The target is a Co-chaperone DjlA N-terminal domain-containing protein from unclassified Deltaproteobacteria, possibly a single domain of it: MTDTEKLIYLSNLVIVARCDGETATSEVEVVTRACAEIGASNWTLQQALNQFGDPLPSLRALVRFSDRVRNLEDMIAICIADSELSPQEKKVIAKVAIDIGLSQDQTNQIISQVLAQR

The starting binder is a nanobody: QVQLQESGGGLVQAGGSLRLSCAASGTSFPILIMGWYRQAPGKEREFVATINFFGSADYADSVKGRFTISRDNAKNTVYLQMNSLKPEDTAVYYCAVLILSGGFKTYWGQGTQVTVSS

Here is the predicted structure of the unmutated complex.
């Protein structure tokens, strides 16, 4: 994953985290862990936070399918960190899943897998 | 409103040490990244150190091995231990915090003067 793709990856997570206007400690933990796992610097995360104003931009697709799936898994983890999926969060997840070619059954399996990973 | 309270600056002889502190208040949201930046007269503000929520730190090359950043998440406070100070470390030091939520990105302190004499 290039430095530009790392910025896109984290930017998508920040957009999802800001979507409902609340932030829990568990959401910060997911974002910080994702940053470490993709090898992004604190500076790249800072750029992801600093590039957005109102309204929030649309999510941006990553090049590789495996990166798109991993990004979706982290988005789901953010959404369910301390709560159930909100109606707005469900719409965002469904849109991303459709955009990367996942069926509803495949998306439900990913949600279940994320819930099982504690 | 997020407010940053900086302290610990002052005059010190070369080879000496100072410890800067910055407490963040006015937010219930956890802080992703805390950091220190500095600006010498006639120069642009430059990066010194950042620390993420899990305690992973990035440093400017000019301060590696001499400066140590740390944070206390319970107090929303970031520290900069500055050892082996040099005259070129003379600058106004600014605290910065990045919050995942709250409509914005980076909040800056007012700055604290550090002066290193030979």
């Amino acid at each position: 994953m290039t430095d530009t793709e790392k910025l896109i990856y984290l930017s998508n997570l920040v957009i999802v985290a800001r979507c409902d206007g609340e932030t829990a400690t568990s959401e910060v933990e997911v974002v910080t862990r994702a940053c470490a796992e993709i090898g992004a610097s604190n500076w790249t995360l800072q750029q992801a936070l600093n590039q957005f104003g109102d309204p929030l931009p649309s999510l941006r697709a990553l090049v590789r399918f495996s990166d798109r799936v991993r990004n979706l898994e982290d988005m789901i983890a953010i959404c369910i960190a301390d709560s159930e999926l909100s109606p707005q969060e469900k719409k965002v997840i469904a849109k991303v899943a459709i955009d990367i070619g996942l069926s509803q059954d495949q998306t439900n399996q990913i949600i279940s897998q994320v819930l099982a990973q504690r | 409103q997020v407010q940053l309270q900086e302290s610990g600056g002052g005059l010190v002889q070369a080879g000496g040490s100072l410890r800067l502190s910055c407490a963040a208040s006015g937010t219930s949201f956890p802080i992703l990244i805390m950091g220190w930046y500095r600006q010498a007269p006639g120069k642009e503000r430059e990066f010194v150190a950042t620390i993420n929520f899990f305690g992973s730190a990035d440093y400017a090359d000019s301060v590696k091995g001499r400066f140590t950043i740390s944070r206390d998440n319970a107090k929303n406070t970031v520290y900069l231990q500055m050892n082996s100070l040099k005259p070129e470390d003379t600058a106004v030091y600014y605290c910065a915090v990045l919050i995942l939520s709250g409509g914005f990105k980076t909040y800056w302190g007012q700055g604290t003067q550090v002066t290193v004499s030979s």

The site is mostly helical, combining the target's nonpolar V14, A17, V28, L45 and L49 with polar residues such as T23, T32, N42, Q46 and N50. Numbering runs sequentially along each chain, without an antibody scheme. All structures and outcomes here are computed predictions and may differ from real binding. Each candidate carries substitutions in the binder and is compared with the parent, the best design so far.

Does F29R+P30V+F54M bind more tightly or more loosely? In CDR1, F29 touches the target's T23 and P30 its A24, T25 and V28; F54 in CDR2 covers its E29, T32 and R33.

Neither: predicted binding is about level, so the parent stays. R29 finds no lasting partner, V30 keeps only the target's T25, and M54 only its T32. The lost contacts may be dispensable, or offset by binder F104 settling against target L49.

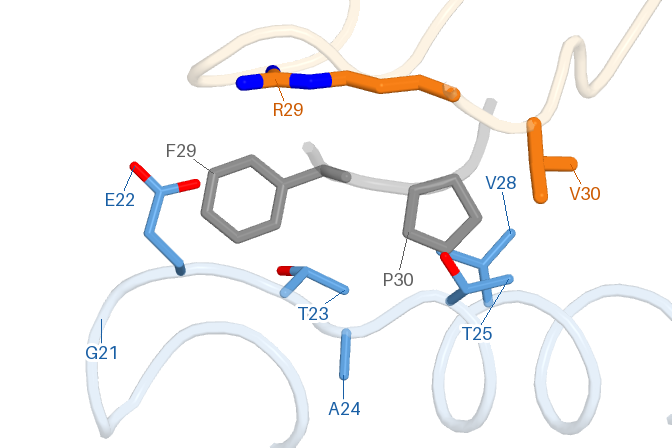
P30V and F29R beside target T23, A24, T25 and V28, with old side chains gray, new ones orange and target residues blue. Each close-up shows one of several predicted models, with close polar atoms joined by dashes; only those that persist from model to model count as bonds in the text.

Does F53Y+F104G raise binding? F53 in CDR2 rests on the target's T25, V28, E29 and T32, while F104 in CDR3 only grazes its R18, N50 and F52.

It does, greatly, in the prediction, and this becomes the parent. Y53 keeps much the same footing, and G104 makes a backbone-to-backbone hydrogen bond with target L49. Removing the ring may let CDR3 lie closer, though either substitution could be responsible.

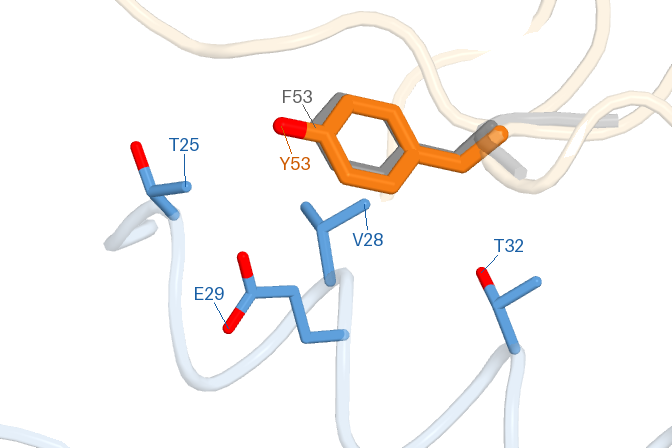
F53Y beside target T25, V28, E29 and T32.

How does binding shift with F29I+F54Y+L100R? F29 now has no stable contact, and F54 covers the target's E29, T32 and R33. L100 in CDR3 nestles among its V14, A17, T23, E27, V28 and V31, with a backbone hydrogen bond to its R18.

Predicted binding falls sharply, and the binder cannot be placed reliably. A long, charged arginine in the largely nonpolar pocket is a plausible cause.

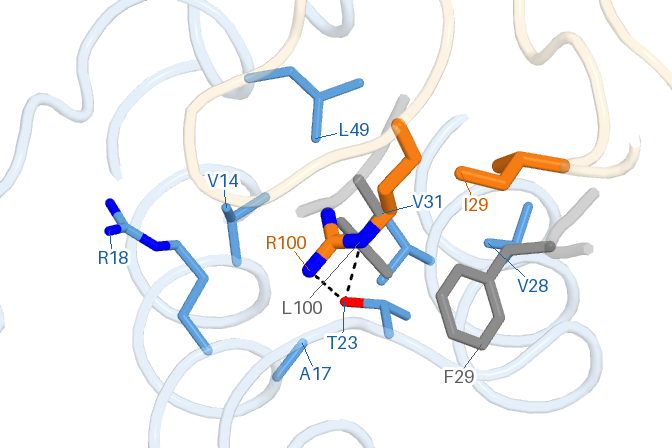
L100R and F29I with target V14, A17, R18, T23 and V28.

Is A57T+D58H+G103W tighter or looser? In CDR2, A57 brushes target N42, while D58 lies against that residue and hydrogen-bonds to its backbone. G103 skims the target's R18 and F52.

Much looser, by prediction, with no dependable arrangement. Histidine may fail to replace aspartate's hydrogen bond, and tryptophan may crowd CDR3.

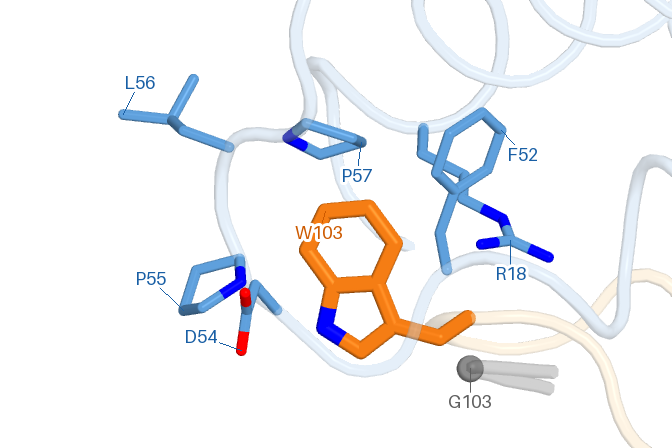
G103W near target R18, F52 and D54.

Does T50I+I51D+L98F improve binding? In CDR2, T50 hydrogen-bonds to target N42, which I51 scarcely reaches. L98 in CDR3 leans on the target's Q46 and L49.

It doesn't; predicted binding drops. I50 still touches target N42 but has no hydroxyl to bond with it, D51 contacts nothing consistently, and F98 trades target L49 for N50. Position 51 usually faces the nanobody's core, where a charge could be costly.

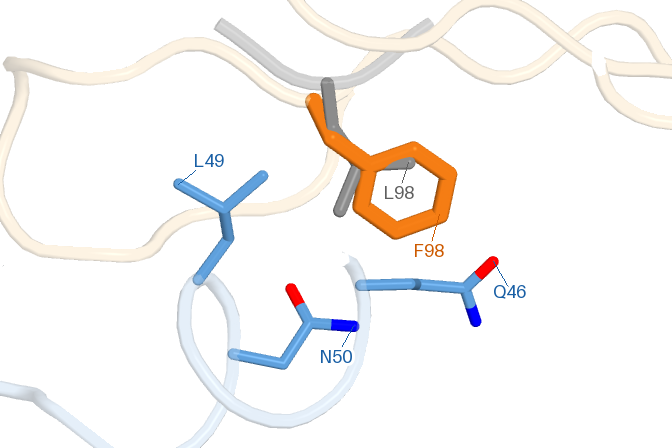
L98F beside target Q46, L49 and N50.

Which way does binding move with Y53F+D58N+G104F? Y53 sits on the target's V28, E29 and T32, D58 bonds to the backbone of its N42, and G104 to that of its L49.

Steeply downward in the model, leaving the placement uncertain. Restoring both starting phenylalanines probably gives up the earlier gain, so D58N cannot be judged separately.

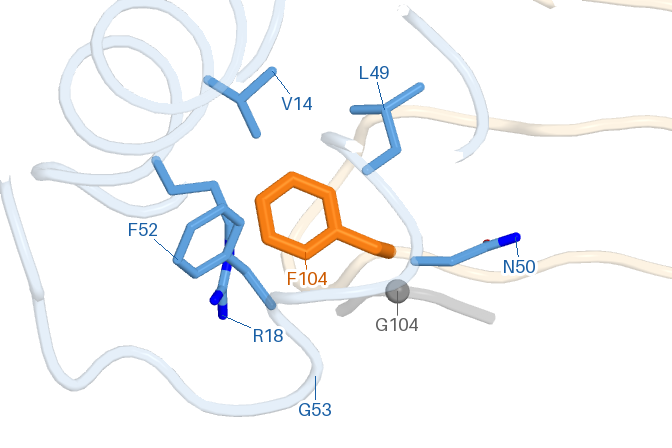
G104F near target R18, L49, N50 and F52.

Does L32S+L98Y+G104M tighten or loosen the hold? L32 in CDR1 meets the target's V28, L45 and L49, L98 its Q46 and L49, and G104 the backbone of its L49.

It is predicted to loosen it greatly, and no convincing complex forms. All three positions adjoin target L49, and small, polar serine would likely leave that nonpolar patch poorly covered.

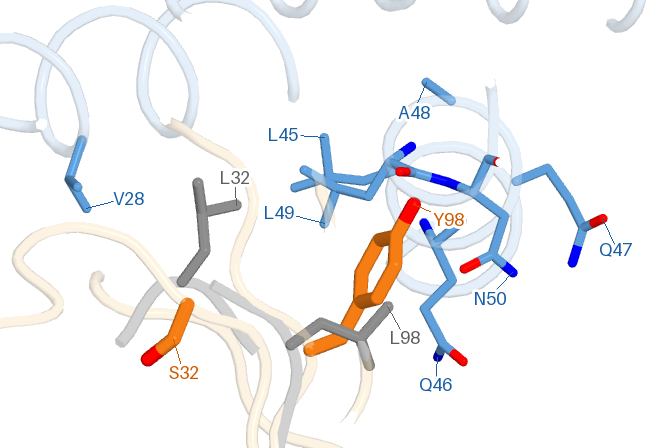
L98Y and L32S overlaid on the parent's pose, near target V28, L45, Q46 and L49.

Does L32Q+F54E strengthen binding? L32 covers the target's V28, L45 and L49, and F54 its E29, T32 and R33.

No, modelled binding is far weaker and the orientation unresolved. Both substitutions make a hydrophobic contact polar, and E54 might also repel target E29.

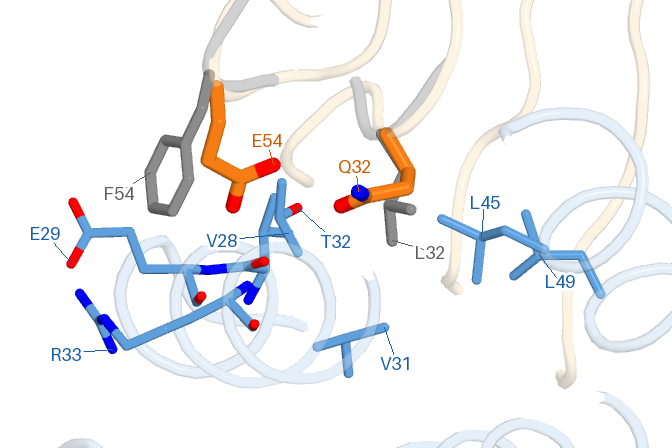
L32Q and F54E overlaid on the parent's pose, near target V28, E29, R33 and L45.

What happens to binding with L32F+S101Y+G103L? L32 lies on the target's V28, L45 and L49, S101 in CDR3 hydrogen-bonds to its T23, and G103 grazes its R18 and F52.

It shifts downward in the prediction. F32 gains the target's T23 and V31 but leaves L45, Y101 has no regular partner, and L103 meets target G53. Binder L100 loses the target's A17 and E27 and its hydrogen bond to R18, suggesting that added bulk unseats it.

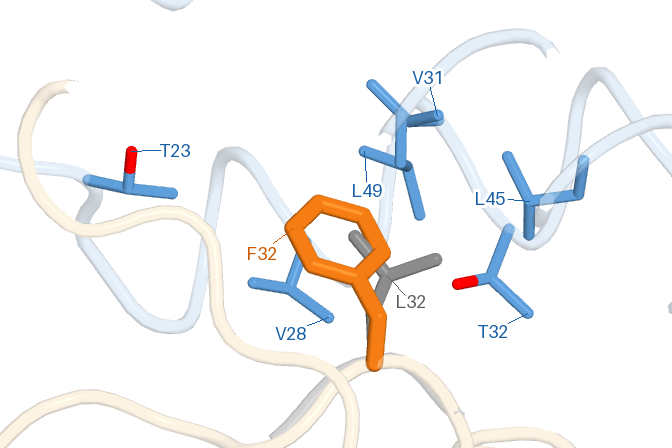
L32F among target T23, V28, V31, L45 and L49.

Is the hold tighter or looser with Y53D+L100Y+G104Y? Y53 rests on the target's V28, E29 and T32, L100 fills the pocket by its V14 and A17, and G104 bonds to its L49.

Far looser, the model predicts, without settling on a position. D53 would bring like charge near target E29, and the tyrosines may not fit.

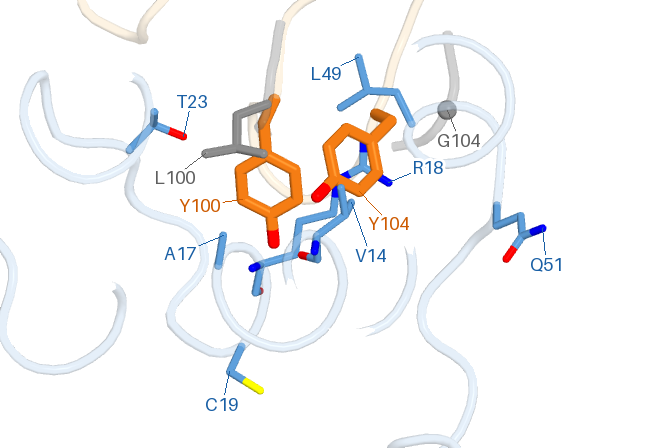
L100Y and G104Y overlaid on the parent's pose, near target V14, A17, R18 and L49.

Does Y53R+S101Y raise binding? Y53 covers the target's V28, E29 and T32, and S101 hydrogen-bonds to its T23.

It doesn't; it lowers predicted binding substantially. Yet R53 forms a salt bridge with target E29, and Y101 touches the target's A17, R18, E22 and T23, hydrogen-bonding to E27 and the E22 backbone. These gains apparently cannot repay the losses: the ring at 53, binder N52's bond to target N42, and binder L100's contacts with target E27 and V31.

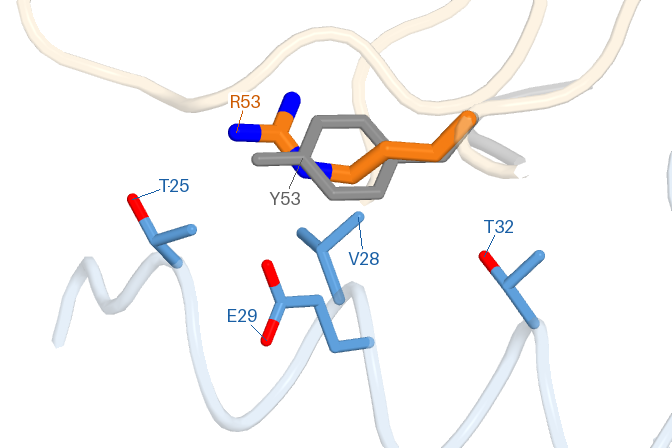
Y53R beside target T25, V28, E29 and T32.

How does binding respond to P30A+L100G? P30 touches the target's T25 and V28, and L100 occupies the pocket lined by its V14, A17, V28 and V31.

The computed shift is sharply downward, with no trustworthy placement. Since valine at 30 was tolerated in an earlier combination, the emptied pocket is the likelier cause.

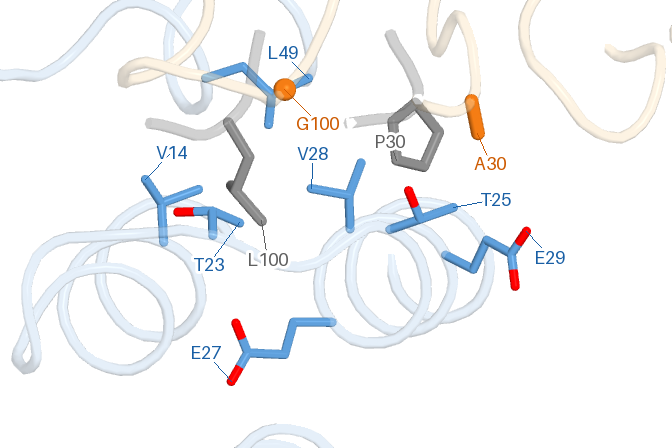
L100G and P30A with target V14, T23, T25 and V28.

Does G103L+G104Y bind more tightly or more loosely? G103 skims the target's R18 and F52, and G104 bonds to the backbone of its L49.

More loosely, as modelled. L103 hardly engages, while Y104 spreads over the target's R18, L49, F52 and G53. The backbone bonds from binder 104 to target L49 and binder L100 to target R18 disappear, suggesting that close backbone approach matters more than side-chain coverage here.

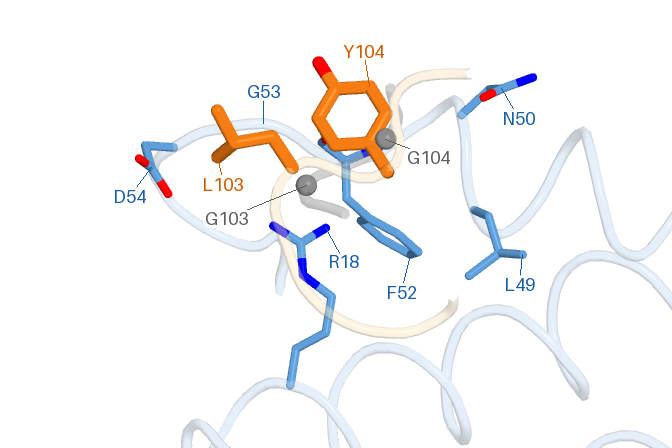
G104Y and G103L near target R18, L49, F52 and G53.

Does I33V+L100Q+G103R increase binding? I33 in CDR1 contacts the target's L45 and Q46, L100 sits in the pocket by its V14, and G103 brushes its R18 and F52.

No, predicted binding falls a long way, and the geometry is unreliable. Glutamine is probably too polar for the pocket, and R103 may repel target R18.

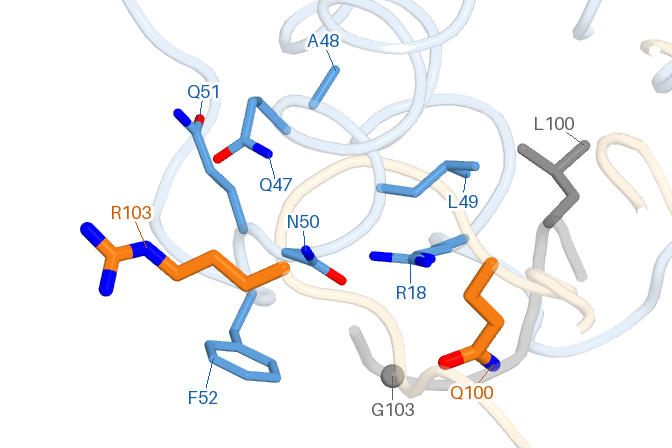
L100Q and G103R overlaid on the parent's pose, near target R18, L49 and F52.

How does binding shift, if at all, with I99L+S101D+G103D? I99 in CDR3 grazes the target's R18 and L49, S101 hydrogen-bonds to its T23, and G103 skims its R18 and F52.

It shifts upward in the prediction, making this the parent. L99 gains a backbone hydrogen bond to target R18, and D101 lies against target T23 with a backbone bond of its own. D103 is only marginally in contact, but binder G104 adds a backbone bond to target N50 and I33 reaches target L49. The loop seems better seated, though no single substitution can be credited.

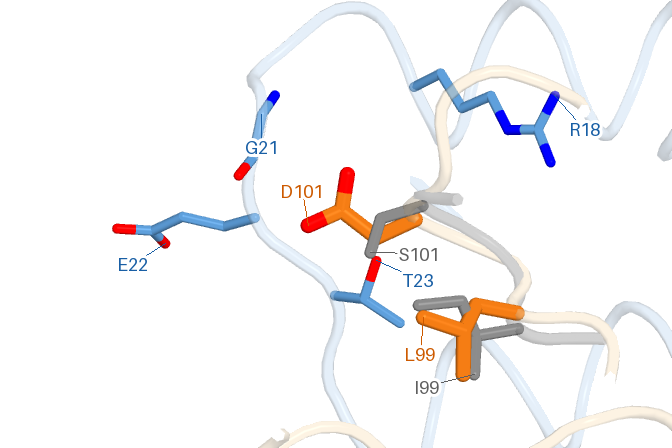
S101D and I99L beside target R18, G21, E22 and T23.

Is S56G+T106N tighter or looser? S56 in CDR2 bonds through its backbone to target N42, and T106 in CDR3 hydrogen-bonds to target N50.

Neither; it is expected to bind about as well, and the parent stays. G56 keeps the bond, which needs no side chain. N106 merely brushes target Q46, and binder Y37 loses its bond to that residue; the contacts don't explain why this costs so little.

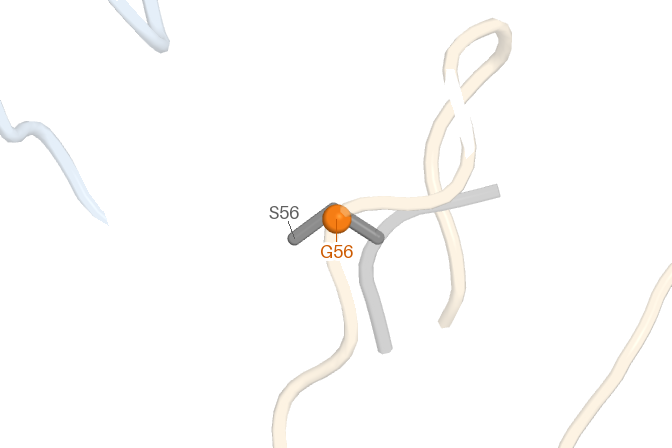
S56G, with no target residue close enough to be drawn.

The best design overall carries F53Y+I99L+S101D+G103D+F104G and is predicted to bind far better than the start, with a confidently modelled interface: QVQLQESGGGLVQAGGSLRLSCAASGTSFPILIMGWYRQAPGKEREFVATINYFGSADYADSVKGRFTISRDNAKNTVYLQMNSLKPEDTAVYYCAVLLLDGDGKTYWGQGTQVTVSS

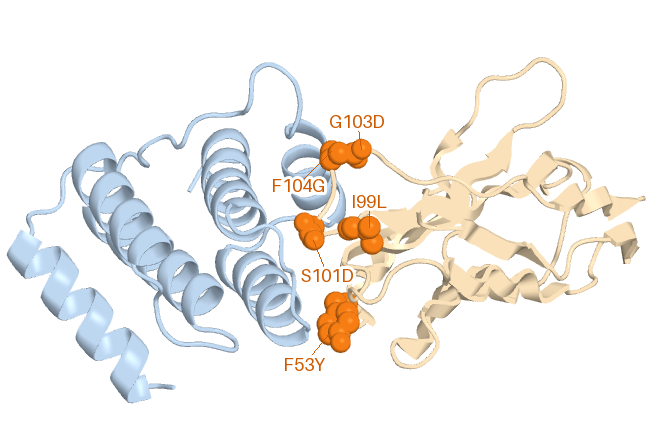
The final complex, with the target pale blue, the binder pale orange and side chains that differ from the start as orange spheres.

What does this target want from a binder? The predictions favor leucine at 100 in the pocket around the target's V14, A17, V28 and V31, aliphatic side chains at 32, 33 and 98 over its L45, Q46 and L49, and an aromatic ring at 53 against its V28, E29 and T32. They favor keeping polar T50, N52 and D58 around target N42. In CDR3, they favor glycine at 104 and the L99, D101 and D103 combination, with backbone bonds to the target's R18, T23 and N50.

Binder positions 29, 30, 56 and 106 look more forgiving. The predictions argue against polar residues at 32, charge at 53, replacing L100, and bulky side chains at 101, 103 or 104, even when these add contacts. Because substitutions always came in groups, each single-position preference remains an inference.